Scientist: What surface does this minibinder cover on its target, a short-chain dehydrogenase?

Colleague: A largely hydrophobic stretch of helices and strands near the C-terminus, bordered by arginines. The structures and binding outcomes here are all computed, not measured.

Scientist: The target is: MNLLGKTIVITGTARGLGFAAASKLKRLGATVIGLDILAPQDSGLLDAFYQVDLCDRHAVANVISAISTDFGDIDILVNNAGTLTLERGETGVTDEVTRAVDVNLFAPWQLTSGFLPGLLRKRGKVVNVSSLFALVNAPYVAAYAASKRALSAYSDVLRMQYRGKLDVVTVYPGFIDTAIHLPAQRVGLSVKRLVTFKWGDKTLLSLEEKLDAAANGLVRACQKNGLRNRGLTFMGTLAMYTARSVPSVVDAFIAMRLRTLTRGGHLVLNPELIE

The starting binder is: SREFFRRTLKFYRKVEKTRRELIKAYEEAGGKGDDKDDEEFAEVSAELTLILVALGAVLRRLANQ

Predicted starting complex, target first:
């Protein structure tokens, strides 16, 4: 798909992957409409911006209506907004858990349903940003892992229902060093350390995905038709294939990484900091 | 695709080379120069081996498509 003159709605555009991808899509001649709860750092970058809490269903409905009125039918919806929460098993279903599921699952669902008639008329595209945590897990991220798995399942059903009328792509980012990981870092869960292999002071290998490369991958997911499931980078796509092909080996690897880092003093989880 | 297979094979070879370099560095240090080094070597070597097993499975799957 040539993106020149296409109208694209992206969530989570104030920072991180969404901001980087929106900038690139704009340079390709797309009309880019951003949604975020945070104010944009550069309001002149996007063609329109709507400050909205994705947990507020009435506010989201109003934004869908406003976009439809001002821009007509859209060509591409990118559900990129996401939030990571941590919870101990005994805490139950808190407001923060509910908000995480709303942001990661129900907001993409509401936005997709609201734009769907126009997307079908345009033979458009939905790009759903899931996570490798839909395929692999870490302790204390149950709401994140569950909501991202559910988003992947929702995406698969939507693709089947509208085959030949709508292109639905699920992307699986791995570890990208962004602010989404700050809640985990504050309790001593460093995903960066999990994917970085060292001997003494020397880094032997890193499975980290670079932000710019991941943003290019998200742009390609907008451009290419007929994609189903994909990583944003080569490393992310490779990680996706390993998690699907040999899940027990991946489980053993993650368990070993956690033990190795904990025994070495490089990972000091403090679950008492999780509320 | 053939390009994804080629890139995966290249990465497999990189991890394999990294593992050989780790083994060589460990052997040059005398193999038991420090109890912490022995434990770290065993752990990192095992983790790299699991990566190679996983990559091997992906390569076999891609070769059969």
């Amino acid at each position: 798909m040539n993106l020149l003159g296409k109208t694209i709605v992206i969530t989570g555009t104030a920072r991180g992957l969404g901001f980087a991808a929106a900038s690139k899509l704009k340079r390709l001649g797309a009309t880019v409409i951003g949604l975020d709860i945070l104010a944009p750092q550069d309001s002149g970058l996007l063609d329109a911006f709507y400050q909205v809490d994705l947990c507020d269903r009435h506010a989201v409905a109003n934004v869908i209506s406003a976009i439809s009125t001002d821009f007509g039918d859209i060509d591409i919806l990118v559900n990129n907004a996401g939030t990571l929460t941590l919870e101990r098993g005994e805490t139950g279903v808190t407001d923060e858990v509910t908000r995480a599921v709303d942001v990661n699952l129900f907001a993409p669902w509401q936005l997709t349903s609201g734009f769907l008639p126009g997307l079908l008329r345009k033979r458009g595209k939905v790009v759903n940003v899931s996570s490798l945590f839909a395929l692999v897990n870490a302790p204390y991220v149950a709401a994140y892992a569950a909501s991202k798995r559910a988003l992947s399942a929702y995406s698969d059903v939507l693709r089947m229902q509208y085959r030949g009328k709508l292109d639905v792509v699920t992307v699986y980012p791995g570890f990208i060093d962004t602010a989404i990981h700050l809640p985990a870092q504050r309790v001593g869960l460093s995903v960066k350390r999990l994917v970085t292999f060292k001997w003494g002071d020397k880094t032997l290998l890193s499975l980290e995905e670079k932000l710019d490369a991941a943003a290019n991958g998200l742009v390609r997911a907008c451009q290419k038709n007929g994609l189903r499931n994909r990583g944003l980078t080569f490393m992310g796509t490779l990680a996706m294939y390993t998690a699907r092909s040999v899940p027990s080996v991946v489980d053993a690897f993650i368990a070993m990484r956690l033990r190795t880092l904990t025994r070495g003093g490089h990972l000091v989880l403090n679950p008492e900091l999780i509320e | 695709s053939r390009e994804f297979f080629r890139r995966t094979l290249k990465f497999y070879r990189k991890v394999e080379k990294t593992r050989r370099e780790l083994i060589k560095a460990y052997e040059e240090a005398g193999g038991k120069g420090d109890d912490k080094d022995d434990e770290e070597f065993a752990e990192v070597s095992a983790e790299l081996t699991l990566i190679l097993v996983a990559l091997g499975a992906v390569l076999r799957r891609l070769a059969n498509q």

Is any binding penalty predicted from changing the binder's aspartate 37 to serine and alanine 46 to glutamine?

Colleague: None, and no bonus. Position 37 hardly reaches the target anyway, and Gln46 rests on target Met256 as alanine does.

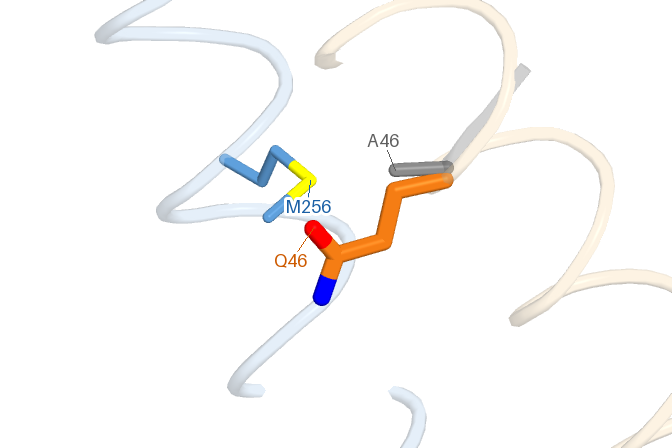
Alanine 46 to glutamine beside Met256, with old side chains gray, new ones orange and target residues blue. In every panel, a dashed line is a polar contact in that particular model; only those that persist from model to model count as bonds in the text.

Scientist: Compare phenylalanine 4 to tyrosine, arginine 7 to lysine and glutamate 39 to aspartate with the running best. Which is predicted to bind more tightly?

Colleague: The running best. Lys7 and Asp39 keep their partners, but Tyr4 loses target Leu238 and Tyr241. Its hydroxyl may suit this greasy patch poorly, though that change isn't isolated.

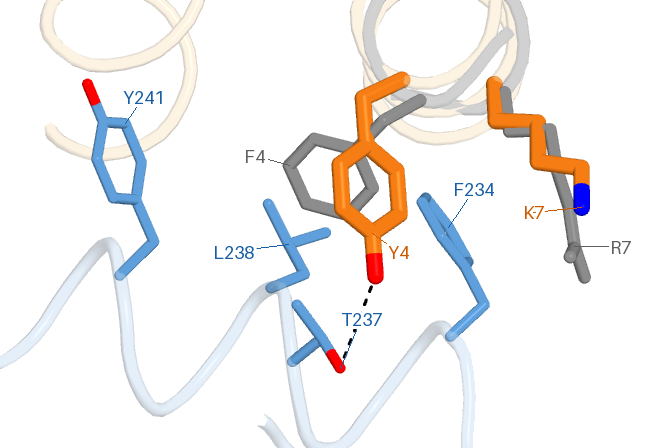
Phenylalanine 4 to tyrosine and arginine 7 to lysine near target Phe234 and Leu238.

Scientist: Is a mutant with glutamate 43 to valine and leucine 55 to methionine predicted to bind more strongly?

Colleague: No, it appears comparable. Val43 forfeits a salt bridge to target Arg263, while Met55 adds contact with target Thr242, possibly compensating.

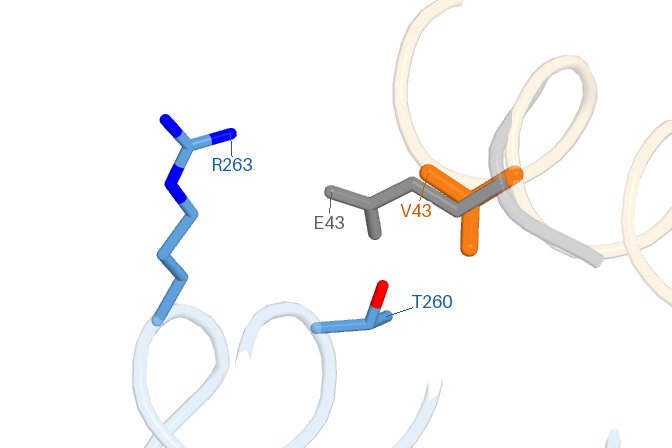
Glutamate 43 to valine near target Thr260 and Arg263.

Scientist: Would arginine 7 to phenylalanine, glutamate 40 to tyrosine and glutamate 47 to tyrosine improve the binder?

Colleague: Probably not; it looks far worse, and cannot be placed reliably on the target. Losing Glu47's salt bridge to target Arg257 and hydrogen bond to Thr260 is one plausible cause.

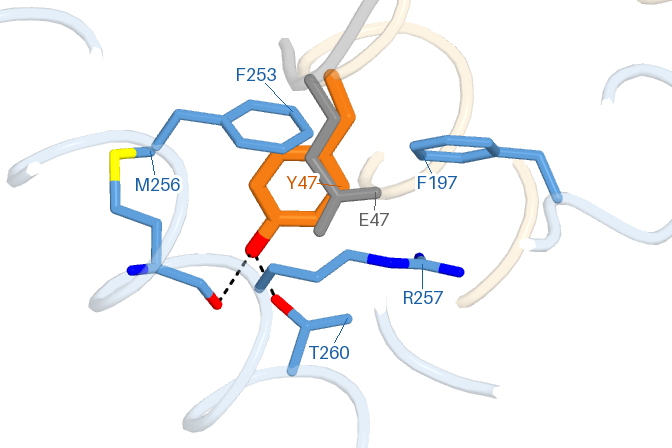
Glutamate 47 to tyrosine, with target Arg257 and Thr260.

Scientist: Do threonine 8 to valine, leucine 22 to phenylalanine and glutamate 39 to tyrosine weaken or strengthen the predicted grip?

Colleague: Neither. Val8 adds target Phe234, and Phe22 still covers target Trp199 and Leu204. Tyr39 gives up its position's salt bridge to Arg263, which may be dispensable.

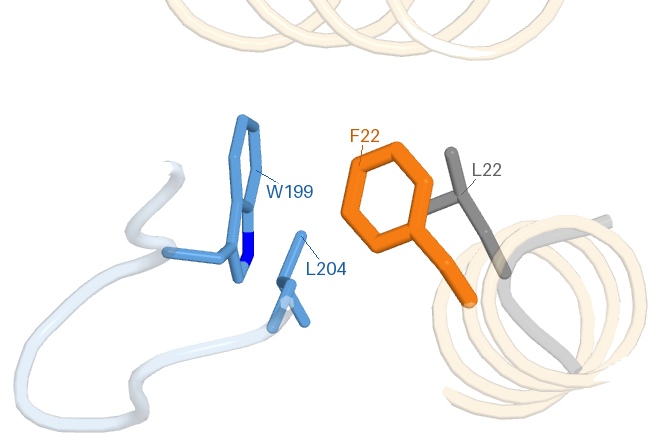
Leucine 22 to phenylalanine beside target Trp199 and Leu204.

Scientist: Any predicted penalty from phenylalanine 4 to isoleucine and alanine 57 to tryptophan?

Colleague: Yes, a penalty. Ile4 retains only Thr237 of the ring's target partners, and bulky Trp57 finds nothing beyond target Val246. Either could be responsible.

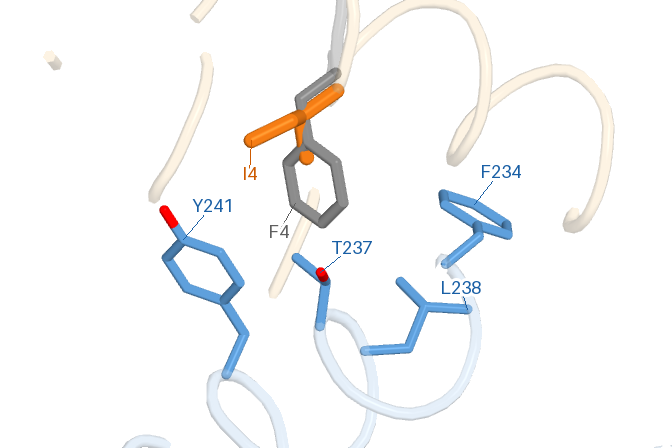
Phenylalanine 4 to isoleucine near target Phe234, Thr237 and Tyr241.

Scientist: Which should bind more tightly, the running best or a mutant with glutamate 43 to glutamine, glutamate 47 to arginine and leucine 50 to glutamine?

Colleague: The running best, by prediction. Salt bridges to target Arg257 and Arg263 disappear, and polar Gln50 leaves target Met256. Arg47 also sits against Arg257, where repulsion seems likely.

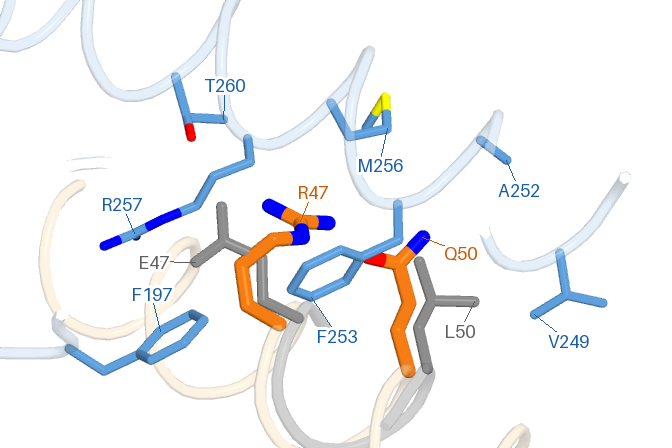
Glutamate 47 to arginine and leucine 50 to glutamine near target Phe253, Met256 and Arg257.

Scientist: Are threonine 8 to serine and valine 44 to leucine predicted to strengthen binding?

Colleague: Yes, and this mutant becomes the running best. The longer Leu44 reaches target Trp199, whereas Ser8 retreats to just grazing target Phe234 and Leu238. That suggests leucine helps, without proving it.

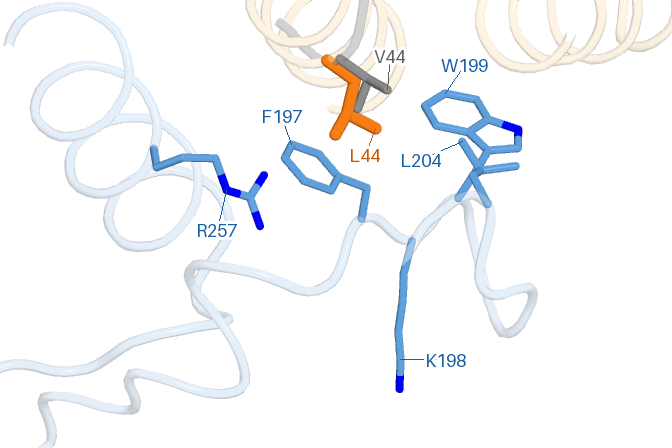
Valine 44 to leucine beside target Phe197 and Trp199.

Scientist: Would glutamate 40 to alanine, leucine 44 to asparagine and valine 58 to isoleucine improve on that?

Colleague: Probably not; it looks worse. Ala40 and Asn44 both largely let go of target Trp199, and Ile58 loses target Tyr241, so reduced aromatic coverage may be the cost.

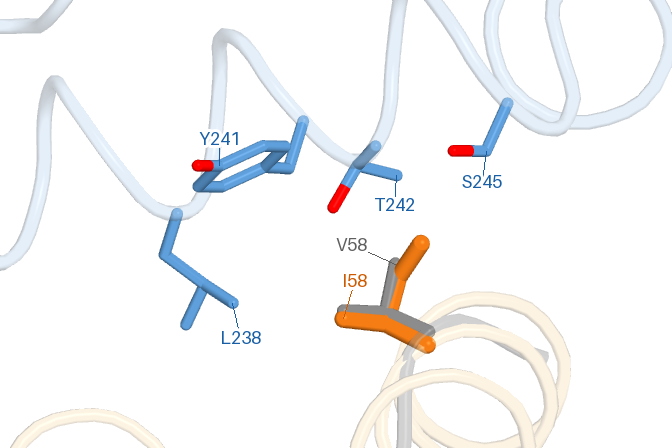
Valine 58 to isoleucine near target Tyr241 and Thr242.

Scientist: How do phenylalanine 4 to valine and alanine 25 to leucine affect the predicted grip?

Colleague: It's essentially unchanged. Val4 keeps only target Thr237, while Leu25 settles against target Trp199 and Lys202. Either that compensates, or the ring at position 4 isn't essential.

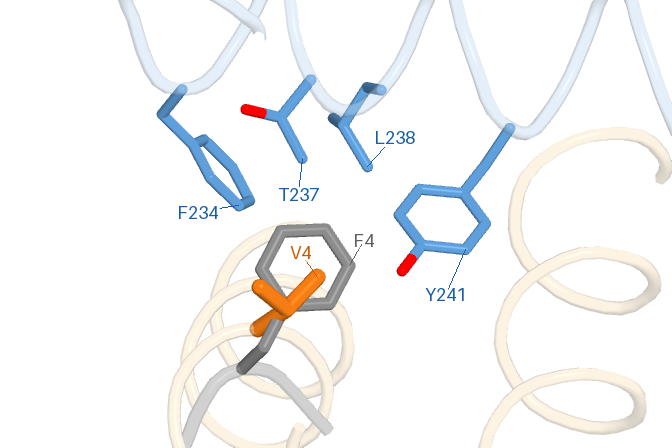
Phenylalanine 4 to valine near target Phe234, Thr237 and Tyr241.

Scientist: Any predicted penalty from glutamate 43 to aspartate and isoleucine 51 to methionine?

Colleague: None; it's a bonus, and both changes carry forward. Asp43 preserves the salt bridge to target Arg263, although Glu39 loses its own. Flexible Met51 adds target Leu205 to Phe197 and Phe253, perhaps filling that hydrophobic space better.

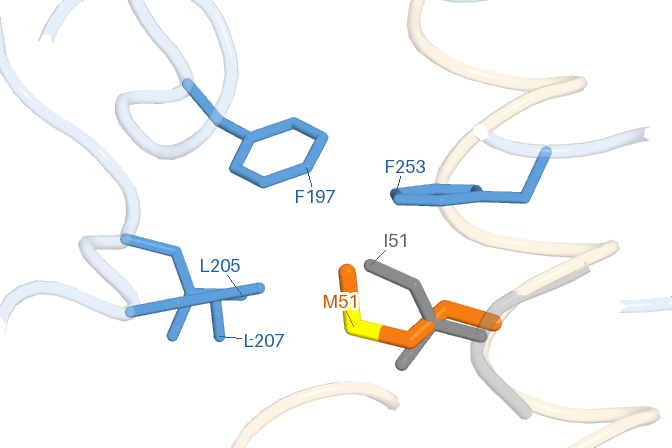
Isoleucine 51 to methionine among target Phe197, Leu205 and Phe253.

Scientist: Compare arginine 7 to glutamine, tyrosine 26 to phenylalanine and leucine 44 to glutamine with the running best. Which is predicted tighter?

Colleague: Neither; they look equivalent. Gln7 and Phe26 keep their target partners. Gln44 trades contact with target Phe197 and Trp199 for a hydrogen bond to Lys198's backbone, apparently a fair exchange.

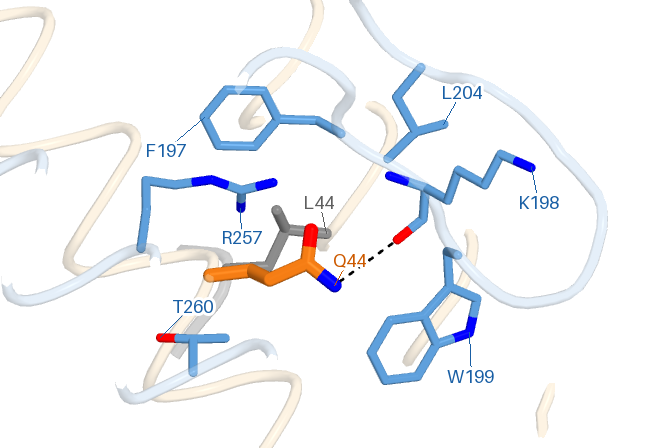
Leucine 44 to glutamine near target Phe197, Lys198 and Trp199.

Scientist: Is tyrosine 26 to phenylalanine with glutamate 27 to arginine predicted to bind more strongly?

Colleague: No, it appears comparable. Either ring lies against target Trp199, so the hydroxyl seems unnecessary. Position 27 stays clear of the target with either charge.

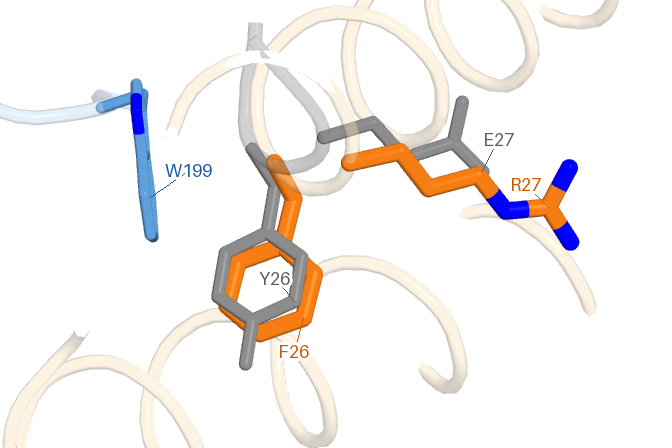
Tyrosine 26 to phenylalanine and glutamate 27 to arginine, with target Trp199.

Scientist: Would tyrosine 26 to phenylalanine and leucine 44 to glutamine help without the change at 7?

Colleague: Probably not; it looks unchanged. Gln44 again hydrogen-bonds to target Lys198's backbone, which the shorter asparagine earlier does not. Reach may matter more here than hydrophobicity.

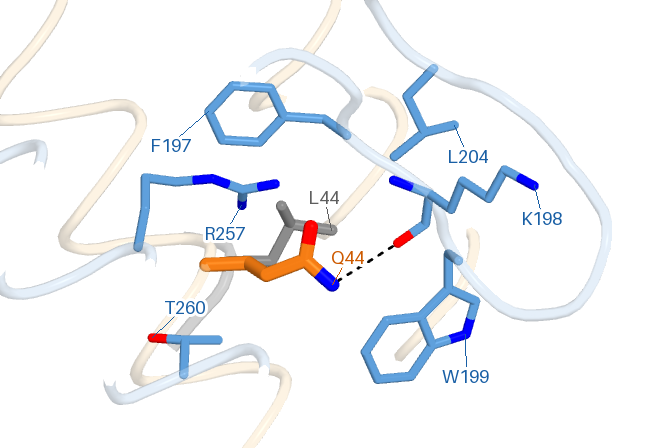
Leucine 44 to glutamine beside target Lys198 and Trp199.

Scientist: Do serine 8 to valine and glutamate 47 to lysine weaken or strengthen the predicted grip?

Colleague: They weaken it greatly. Lys47 still hydrogen-bonds to target Thr260, but replaces the salt bridge to Arg257 with a like charge. Val8 meets target Phe234 and Leu238 as in an earlier, tolerated mutant, so the charge reversal is the likelier cause.

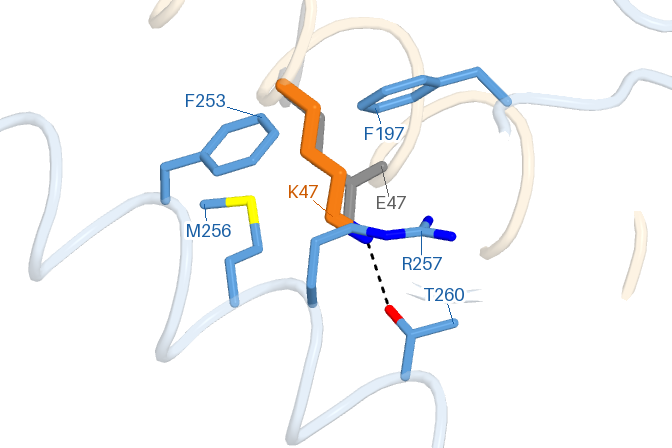
Glutamate 47 to lysine beside target Arg257 and Thr260.

Scientist: Any predicted penalty from phenylalanine 4 to methionine and alanine 54 to leucine?

Colleague: Yes. Met4 keeps the ring's partners and Leu54 reaches target Val249 and Phe253, but binder Val58 leaves target Thr242 and binder Arg61 nears target Arg244. The extra bulk may shift the helix unfavorably.

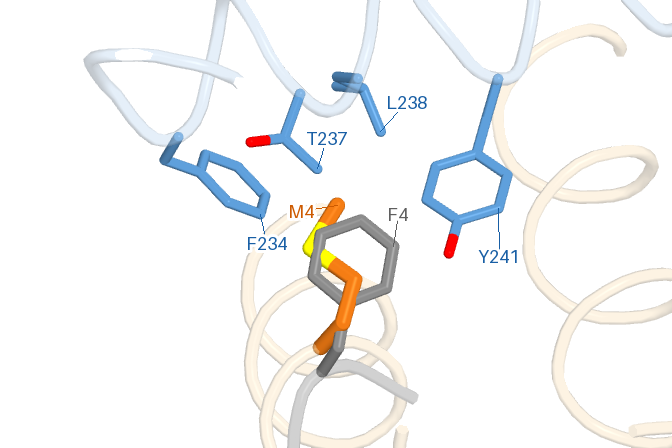
Phenylalanine 4 to methionine near target Phe234, Leu238 and Tyr241.

Scientist: Which is predicted to bind more tightly, the running best or arginine 7 to proline with threonine 18 to alanine?

Colleague: They look equivalent. Pro7 still touches target Phe234, and Ala18 target Leu204. Proline usually disrupts helices, but may be tolerated this near the binder's N-terminus.

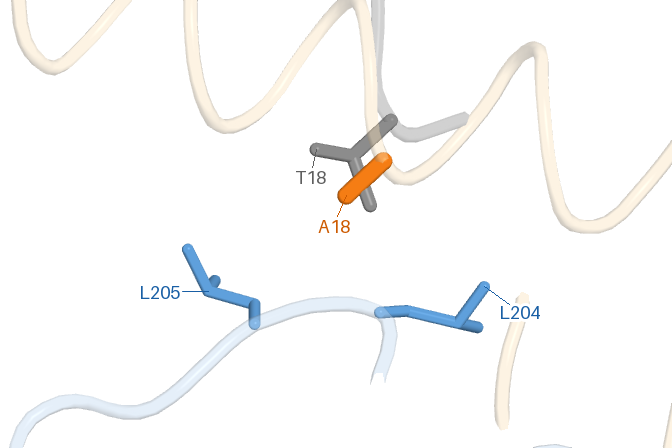
Threonine 18 to alanine near target Leu204 and Leu205.

Scientist: Is a mutant with threonine 18 to alanine, leucine 48 to phenylalanine and arginine 61 to glutamate predicted to bind more strongly?

Colleague: Yes, and it becomes the running best. Phe48 nestles against target Phe197, Leu204 and Leu205, where leucine makes little contact. Glu61 gains a salt bridge to target Arg244 and a hydrogen bond to Ser245. Ala18 looks neutral in the previous mutant, so the other two probably supply the gain, in unknown shares.

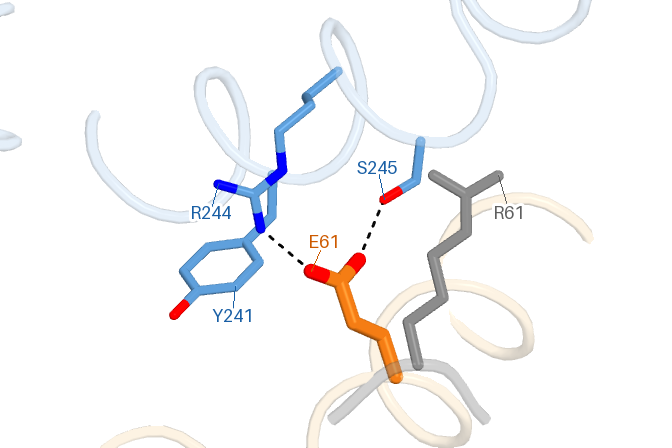
Arginine 61 to glutamate beside target Tyr241, Arg244 and Ser245.

Scientist: Which design is best overall?

Colleague: That last one, predicted to bind far better than the start, with a confidently modelled interface. It carries Ser8, Ala18, Asp43, Leu44, Phe48, Met51 and Glu61: SREFFRRSLKFYRKVEKARRELIKAYEEAGGKGDDKDDEEFADLSAEFTLMLVALGAVLRELANQ

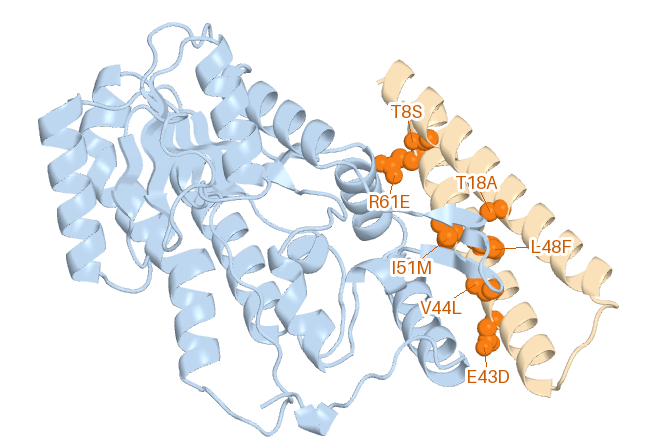
The final complex, target pale blue and binder pale orange, with changed side chains as orange spheres.

Scientist: So what does this target want from a binder?

Colleague: The predictions favor a hydrophobic center bordered by acids. Binder Phe48, Leu50 and Met51 cover the target around Phe197, Leu205 and Phe253; binder Phe4, Phe11 and Val58 cover the stretch from Phe234 to Thr242. Target Trp199 suits an aromatic ring at binder position 26 and a long enough side chain at 44.

Acids at binder positions 43, 47 and 61 face target Arg263, Arg257 and Arg244. Glu47 seems the one to protect, since every mutant replacing it fares worse. The predictions argue against positive charge there, against uncovering Trp199 and, less firmly, against bulk at binder positions 54 and 57.